Q: What chemical problem does this site pose?

A: The target, the UPF0102 protein KDB20_11150 from a Microthrixaceae bacterium, offers nonpolar side chains on a helix and a neighboring strand, bordered by arginines and a glutamate. A binder has to cover the oily surface while accommodating both kinds of charge. All structures and binding effects here are computed and may be mistaken.

Q: The target sequence is: MSTQRSTIGRDGETVAANWYLRAGYEIEARNWHCREGELDIVAHRIDERGVACVVVCEVKTRSSARFGSAAEAVTRSKQYKIRAATVRYLAQRDGGPCSIRFDVAVVDRSPHGYGVRVIEGAF

The starting minibinder is: MKLTIKQKINVLINTEDAQLALEVAIDLIKEFKELNKEEKKEMIEFIKKEINIGDGENKFLAEELYKVLKEIQ

In silico complex, binder last:
């Protein structure tokens, strides 16, 4: 028997992206790839002094409602890949000085819809 | 090569603060773009030399910086 499952994560990334939009961020990129890795969401917000905060967000989508610290964690290996890809992303980015923050968005699919919780500065 | 660039490279390679290392790497890329051809070559050679000596926890960011600078010089 052969089964082909569709990728479930795309709706979760959209839920996470909408969370950033509602929080006053602009989305710069989604699913940005380079040789070193992939960035799920890159967003920014400019403070009242004109200084950008650039956020790189790893999205974790789950089909069940149970939560735990393992669902929130990004492995050390993945953190290295994300940071390396971020160097490459920011090297090509046209922008002034910015601060950089790494978030995790945990998205849960349930019969009642989607829930999202964003862990700011997760790593 | 300017002294402040050498100091930033030493911070990048030696710091245990991953956030600081990343911010310094980005600053160095911006400064690199403003350098002339000879200064760019000097900076690349200095980074390569310092990476070989360093043993910091965030050395991988210096290695990535080196690769990026080689590509954009």
């Amino acid at each position: 028997m052969s089964t082909q499952r569709s990728t479930i994560g795309r709706d979760g990334e959209t839920v996470a992206a909408n969370w950033y939009l509602r929080a006053g961020y602009e989305i710069e990129a989604r699913n940005w790839h380079c040789r070193e890795g992939e960035l799920d969401i890159v967003a920014h917000r400019i403070d009242e002094r004109g200084v950008a905060c650039v956020v790189v967000c790893e999205v974790k989508t789950r089909s069940s409602a149970r939560f735990g610290s393992a669902a929130e964690a990004v492995t050390r290996s993945k953190q290295y890949k994300i940071r390396a890809a971020t160097v490459r992303y920011l090297a090509q980015r046209d922008g002034g000085p910015c601060s950089i923050r790494f978030d995790v968005a945990v998205v849960d699919r349930s019969p009642h819809g989607y829930g999202v919780r964003v862990i700011e500065g997760a790593f | 090569m300017k002294l402040t660039i050498k100091q930033k490279i030493n911070v990048l390679i030696n710091t245990e603060d991953a956030q600081l290392a990343l911010e310094v790497a980005i600053d160095l890329i911006k400064e690199f773009k403003e350098l002339n051809k000879e200064e760019k070559k000097e900076m690349i050679e200095f980074i390569k030399k310092e990476i070989n000596i360093g043993d910091g926890e965030n050395k991988f960011l210096a290695e990535e910086l080196y690769k990026v600078l080689k590509e954009i010089q």

How do they meet?

A: The binder's helix 2 lies against the target's L90, I100 and F102, while its helix 4 faces the target's Y80, R83 and R88. Every edit is in the binder, and each candidate is made from, and compared with, the best design so far.

Q: What do Q19E and E64P do?

A: The candidate is predicted to bind far more weakly, with no reliable placement on the target. Binder Q19 hydrogen-bonds to the backbone of target I100, and binder E64 forms a salt bridge with target R88. Proline cannot make that bridge and may distort helix 4.

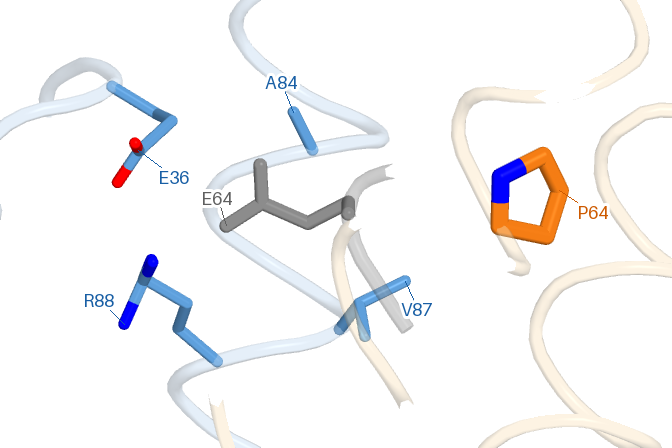
E64P overlaid on the earlier pose near target E36, A84, V87 and R88, with the old side chain gray, the new one orange and target residues blue. Each close-up shows one of several predicted models, with close polar atoms joined by dashes; a bond that most other predictions lack is treated as absent in the text.

Q: And L22K, E64F and E71K?

A: This scores far below the starting design, and its pose is uncertain. Lysine puts a charge where binder L22 nestles against target T86, I100 and F102, while the other edits remove both acidic partners of target R88. Any of these could be costly.

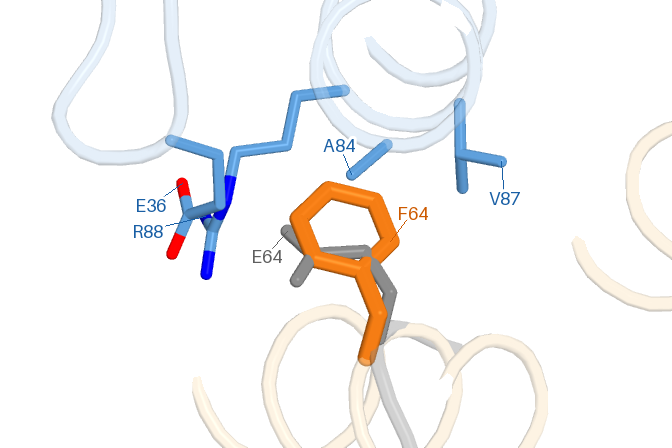
E64F overlaid on the earlier pose, with target E36, A84, V87 and R88.

Q: What about A18I with F60W?

A: The pair is computed to be unfavorable. Binder I18 rests on target R83, which alanine only grazes, and W60 keeps phenylalanine's contacts with target Y80 and R83. However, binder L22, L61 and E64 lose their contacts with target T86, R83 and V87, respectively. The added bulk may disturb the fit.

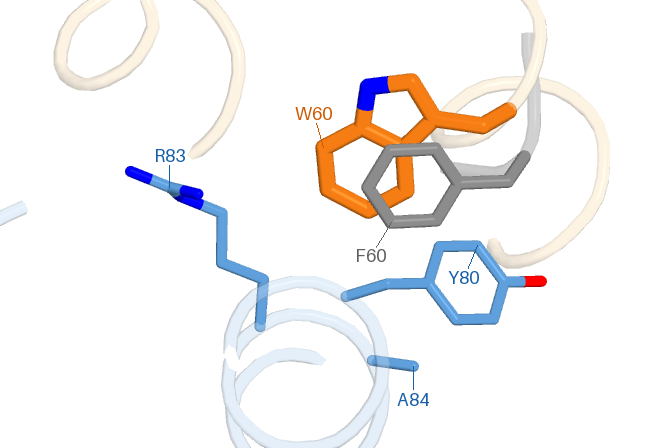
F60W beside target Y80, R83 and A84.

Q: How do L22S and L61H fare?

A: Predicted binding is much weaker, and no dependable pose emerges. Serine is too short to replace binder L22 against target I100 and F102, and histidine is more polar than the leucine lying along target R83. Lost nonpolar packing is a plausible cause.

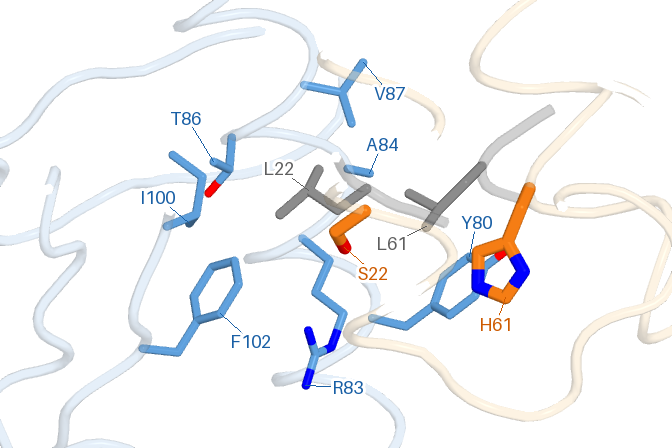
L22S and L61H among target R83, V87, I100 and F102.

Q: What happens with A18L, L22Q and F60N?

A: They score far below the starting design and leave the binding geometry unresolved. Polar amides replace the binder's leucine at target F102 and its ring at target Y80. A larger residue 18 near target R83 apparently cannot compensate.

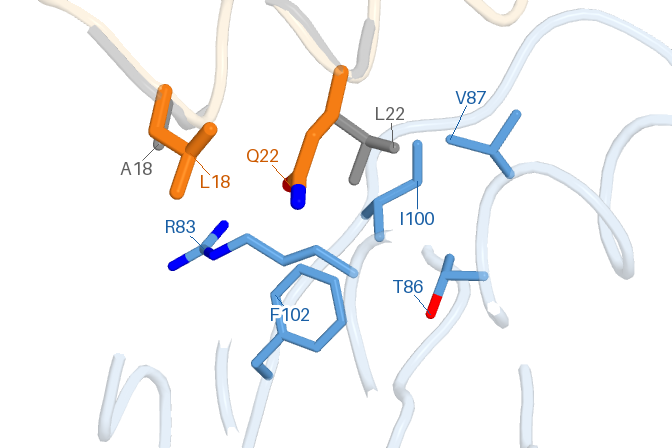
L22Q and A18L overlaid on the earlier pose, with target R83, I100 and F102.

Q: And I29Y with E64Q?

A: These are computed to be strongly unfavorable, with no trustworthy pose. Glutamine keeps roughly the shape of binder E64 but lacks the charge that pairs with target R88. Tyrosine may also crowd target A91, where binder I29 sits, so the charge cannot be singled out.

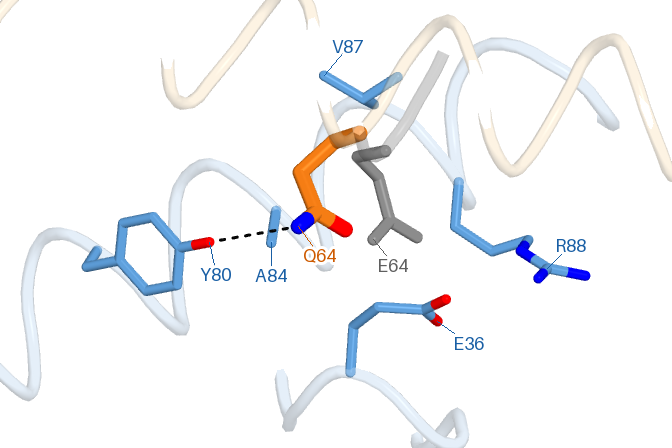
E64Q near target E36, A84 and R88.

Q: What do E23Y, F60L and K67R do?

A: The candidate is predicted to bind more tightly and becomes the best design so far. Binder E23 only brushes target I100, whereas Y23 lies against target S99 and I100 and hydrogen-bonds to the I100 backbone. Binder L60 keeps target Y80 but gives up R83, and binder R67 makes a salt bridge with target E36 that lysine does not.

Elsewhere, binder E57 engages target Y80 and binder L61 meets target V87. Binder E64 leaves V87, and binder K30 and K33 lose their hydrogen bonds to the target backbone. The gains seem to outweigh the losses, though the credit belongs to the edits as a set.

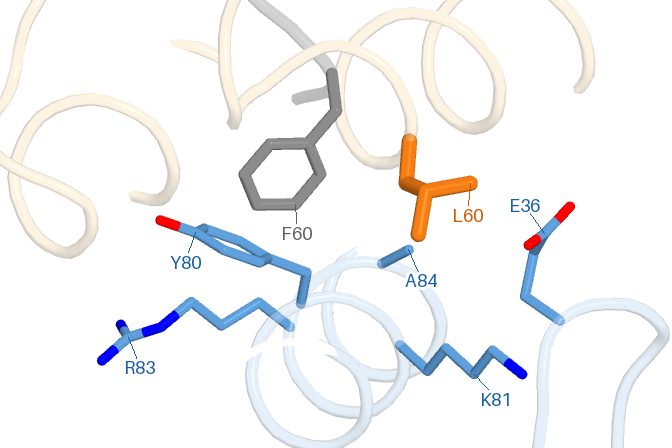
F60L with target Y80, K81, R83 and A84.

Q: What about Y23E and I26L?

A: This scores below the best design so far. Back as glutamate, binder residue 23 has no lasting contact, forfeiting the packing and hydrogen bond at the target's strand. Binder L26 keeps target L90 and trades V87 for I100. Losing the tyrosine is the likelier cost.

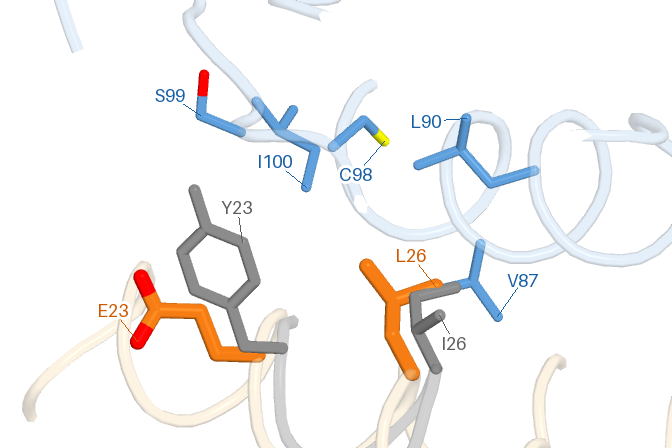
I26L and Y23E near target V87, L90, S99 and I100.

Q: How do A18L, E57S and R67S fare?

A: Binding is predicted to be weaker. Binder L18 adds target Y80 to its contact with R83. But binder S57 hardly reaches Y80, losing glutamate's hydrogen bond there and its salt bridge with target R76. Binder S67 swaps the bridge to target E36 for a hydrogen bond to target R88. The new contacts probably cannot replace those charge pairs.

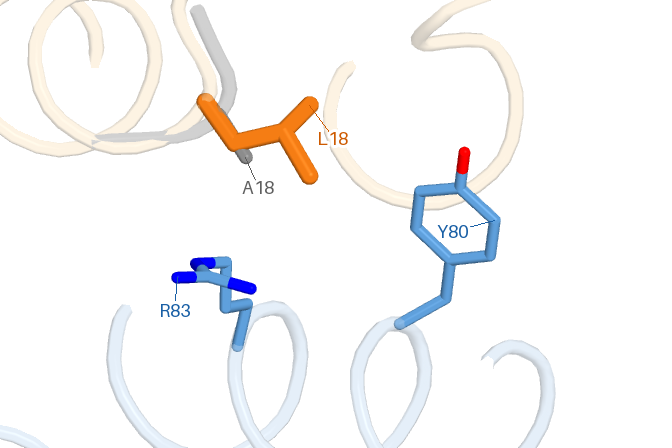
A18L beside target Y80 and R83.

Q: And A18V with I26W?

A: The combination is computed to be highly unfavorable. Binder V18 still touches target R83. Binder W26 leaves target V87 and spreads across target V54, L90, R93, G96 to C98, and I100. Meanwhile binder Y23 shifts to target P97 and C98, losing S99 and I100, hydrogen bond included. The large ring seems to gain its contacts by displacing better ones.

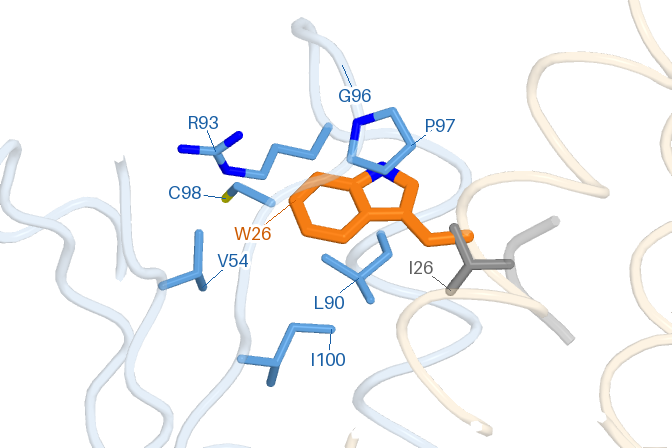
I26W among target V54, L90, R93, P97 and I100.

Q: What happens with L22I and R67D?

A: They score far below the best design so far. Binder I22 keeps target F102 but exchanges I100 for R83 and V87, and binder A25 also meets V87. Binder D67 pairs with target R35, yet sits near the like charge of target E36, formerly arginine's partner. Repulsion or isoleucine's different branching could be responsible.

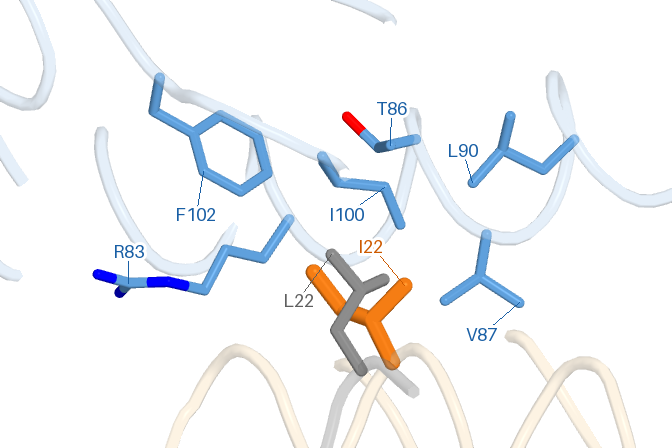
L22I with target R83, V87, I100 and F102.

Q: What do I26G, L61N and E71A do?

A: The candidate is predicted to bind far more weakly and cannot be placed reliably. The edits strip nonpolar cover from target V87 and L90 and remove binder E71's bridge to target R88. Glycine may also loosen helix 2.

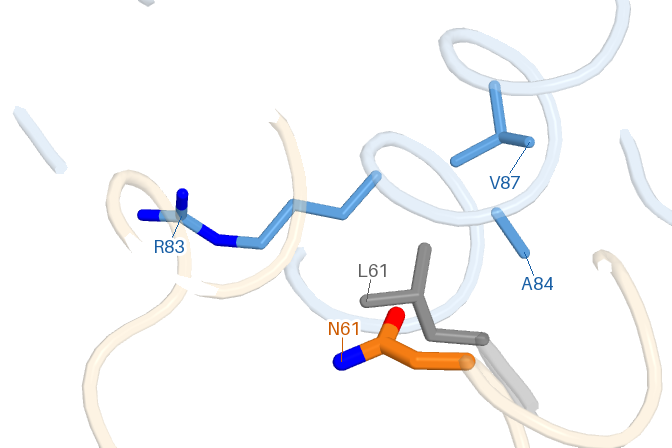
L61N overlaid on the earlier pose, with target R83, A84 and V87.

Q: What about A18N, E64Y and R67F?

A: These are computed to be very unfavorable, leaving the pose in doubt. Aromatic rings cannot reproduce the binder's salt bridges to target R88 and E36, and asparagine puts a polar group where alanine touches target R83.

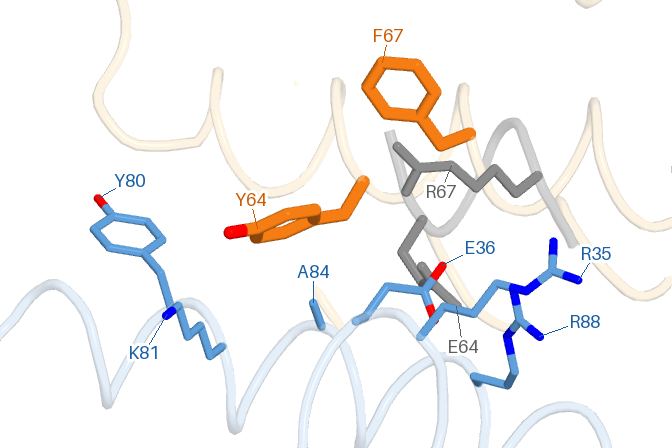
E64Y and R67F near target R35, E36 and R88.

Q: And Q19N, L61N and R67W?

A: This scores far below the best design so far, with no convincing pose. The shorter amide at binder position 19 may not reach the backbone of target I100. The other edits give up leucine's packing against target V87 and arginine's pairing with target E36.

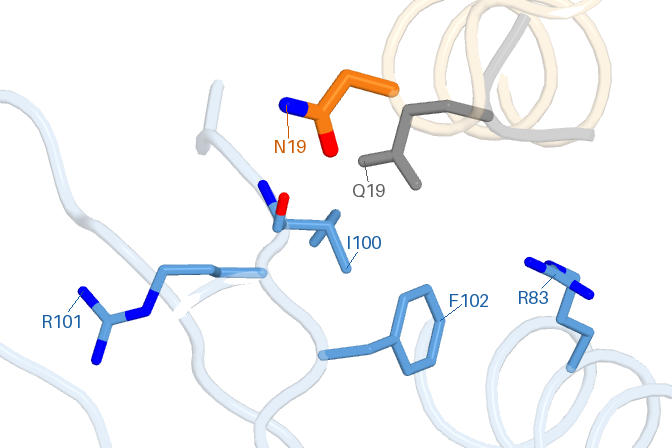
Q19N near target R83, I100, R101 and F102.

Q: How do L60P, L61E and E64R fare?

A: Predicted binding is much weaker, and the placement is unreliable. Proline may bend helix 4 where it meets target Y80, glutamate brings charge to target V87, and arginine faces target R88 with a like charge.

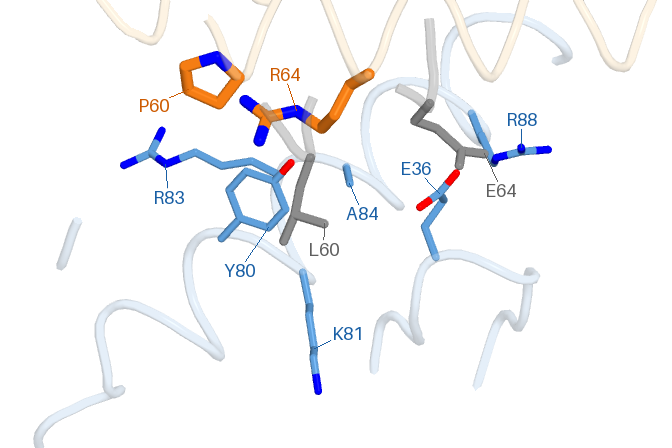
E64R and L60P near target E36, Y80 and R88.

Q: What happens with I26L and V68I?

A: The pair is computed to be favorable and becomes the best design so far. Binder L26 covers target V87 and L90, as isoleucine does. Binder I68, one carbon larger than valine, keeps target R88 and adds V87 and A91, while binder E64 stops packing against target E36. Fuller cover of the target's helix is a plausible reason, although V68I is never tested alone.

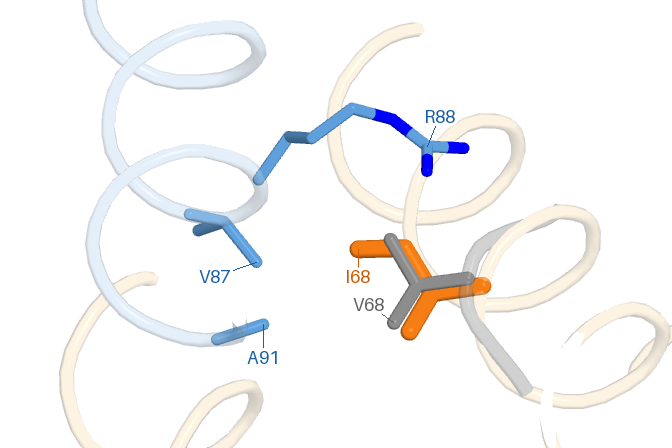
V68I against target V87, R88 and A91.

Q: And A25S, L60V and E64R?

A: The candidate is predicted to bind far more weakly, without a credible pose. Serine brings a hydroxyl to target V87, valine shortens the binder's reach toward target Y80, and arginine replaces an attraction to target R88 with likely repulsion.

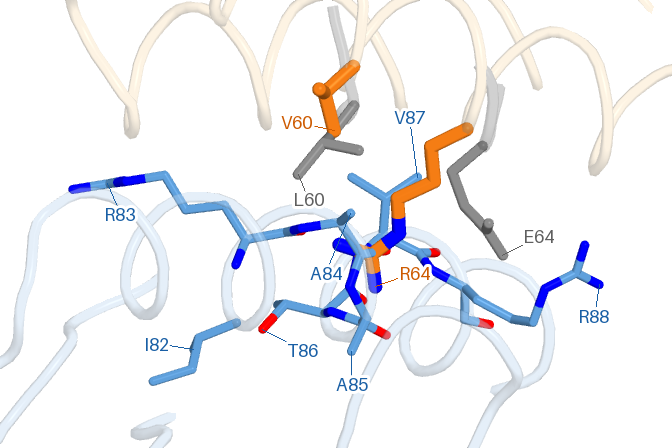
E64R and L60V overlaid on the earlier pose, with target R83, A84, V87 and R88.

Q: Which design is best overall?

A: The one carrying E23Y, I26L, F60L, K67R and V68I. It scores far above the start, and its interface is predicted with confidence.

Its sequence is: MKLTIKQKINVLINTEDAQLALYVALDLIKEFKELNKEEKKEMIEFIKKEINIGDGENKLLAEELYRILKEIQ

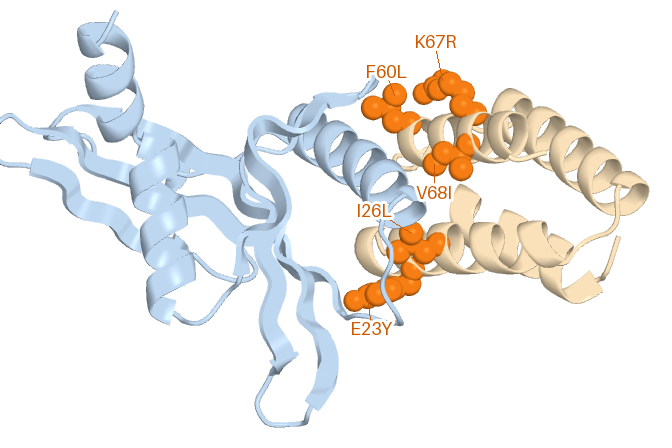
The whole final complex, with the target pale blue, the binder pale orange and side chains that differ from the start as orange spheres.

Q: What does this target want from a binder?

A: The predictions favor medium-sized nonpolar side chains at binder positions 22, 26, 61 and 68, covering target V87, L90, A91, I100 and F102. Binder L60 suits target Y80, and small alanines at 18 and 25 fit against target R83 and V87. Binder Q19 and Y23 supply hydrogen bonds to the backbone of target I100.

Around that core, they favor complementary charges: binder E57 for target R76, binder E64 and E71 for target R88, and binder R67 for target E36, even with some like charges nearby.

They disfavor polar residues in the core, tryptophan at 26 or 60, proline in helix 4, and removing or reversing those charges. Because the edits come in groups, each preference is an inference.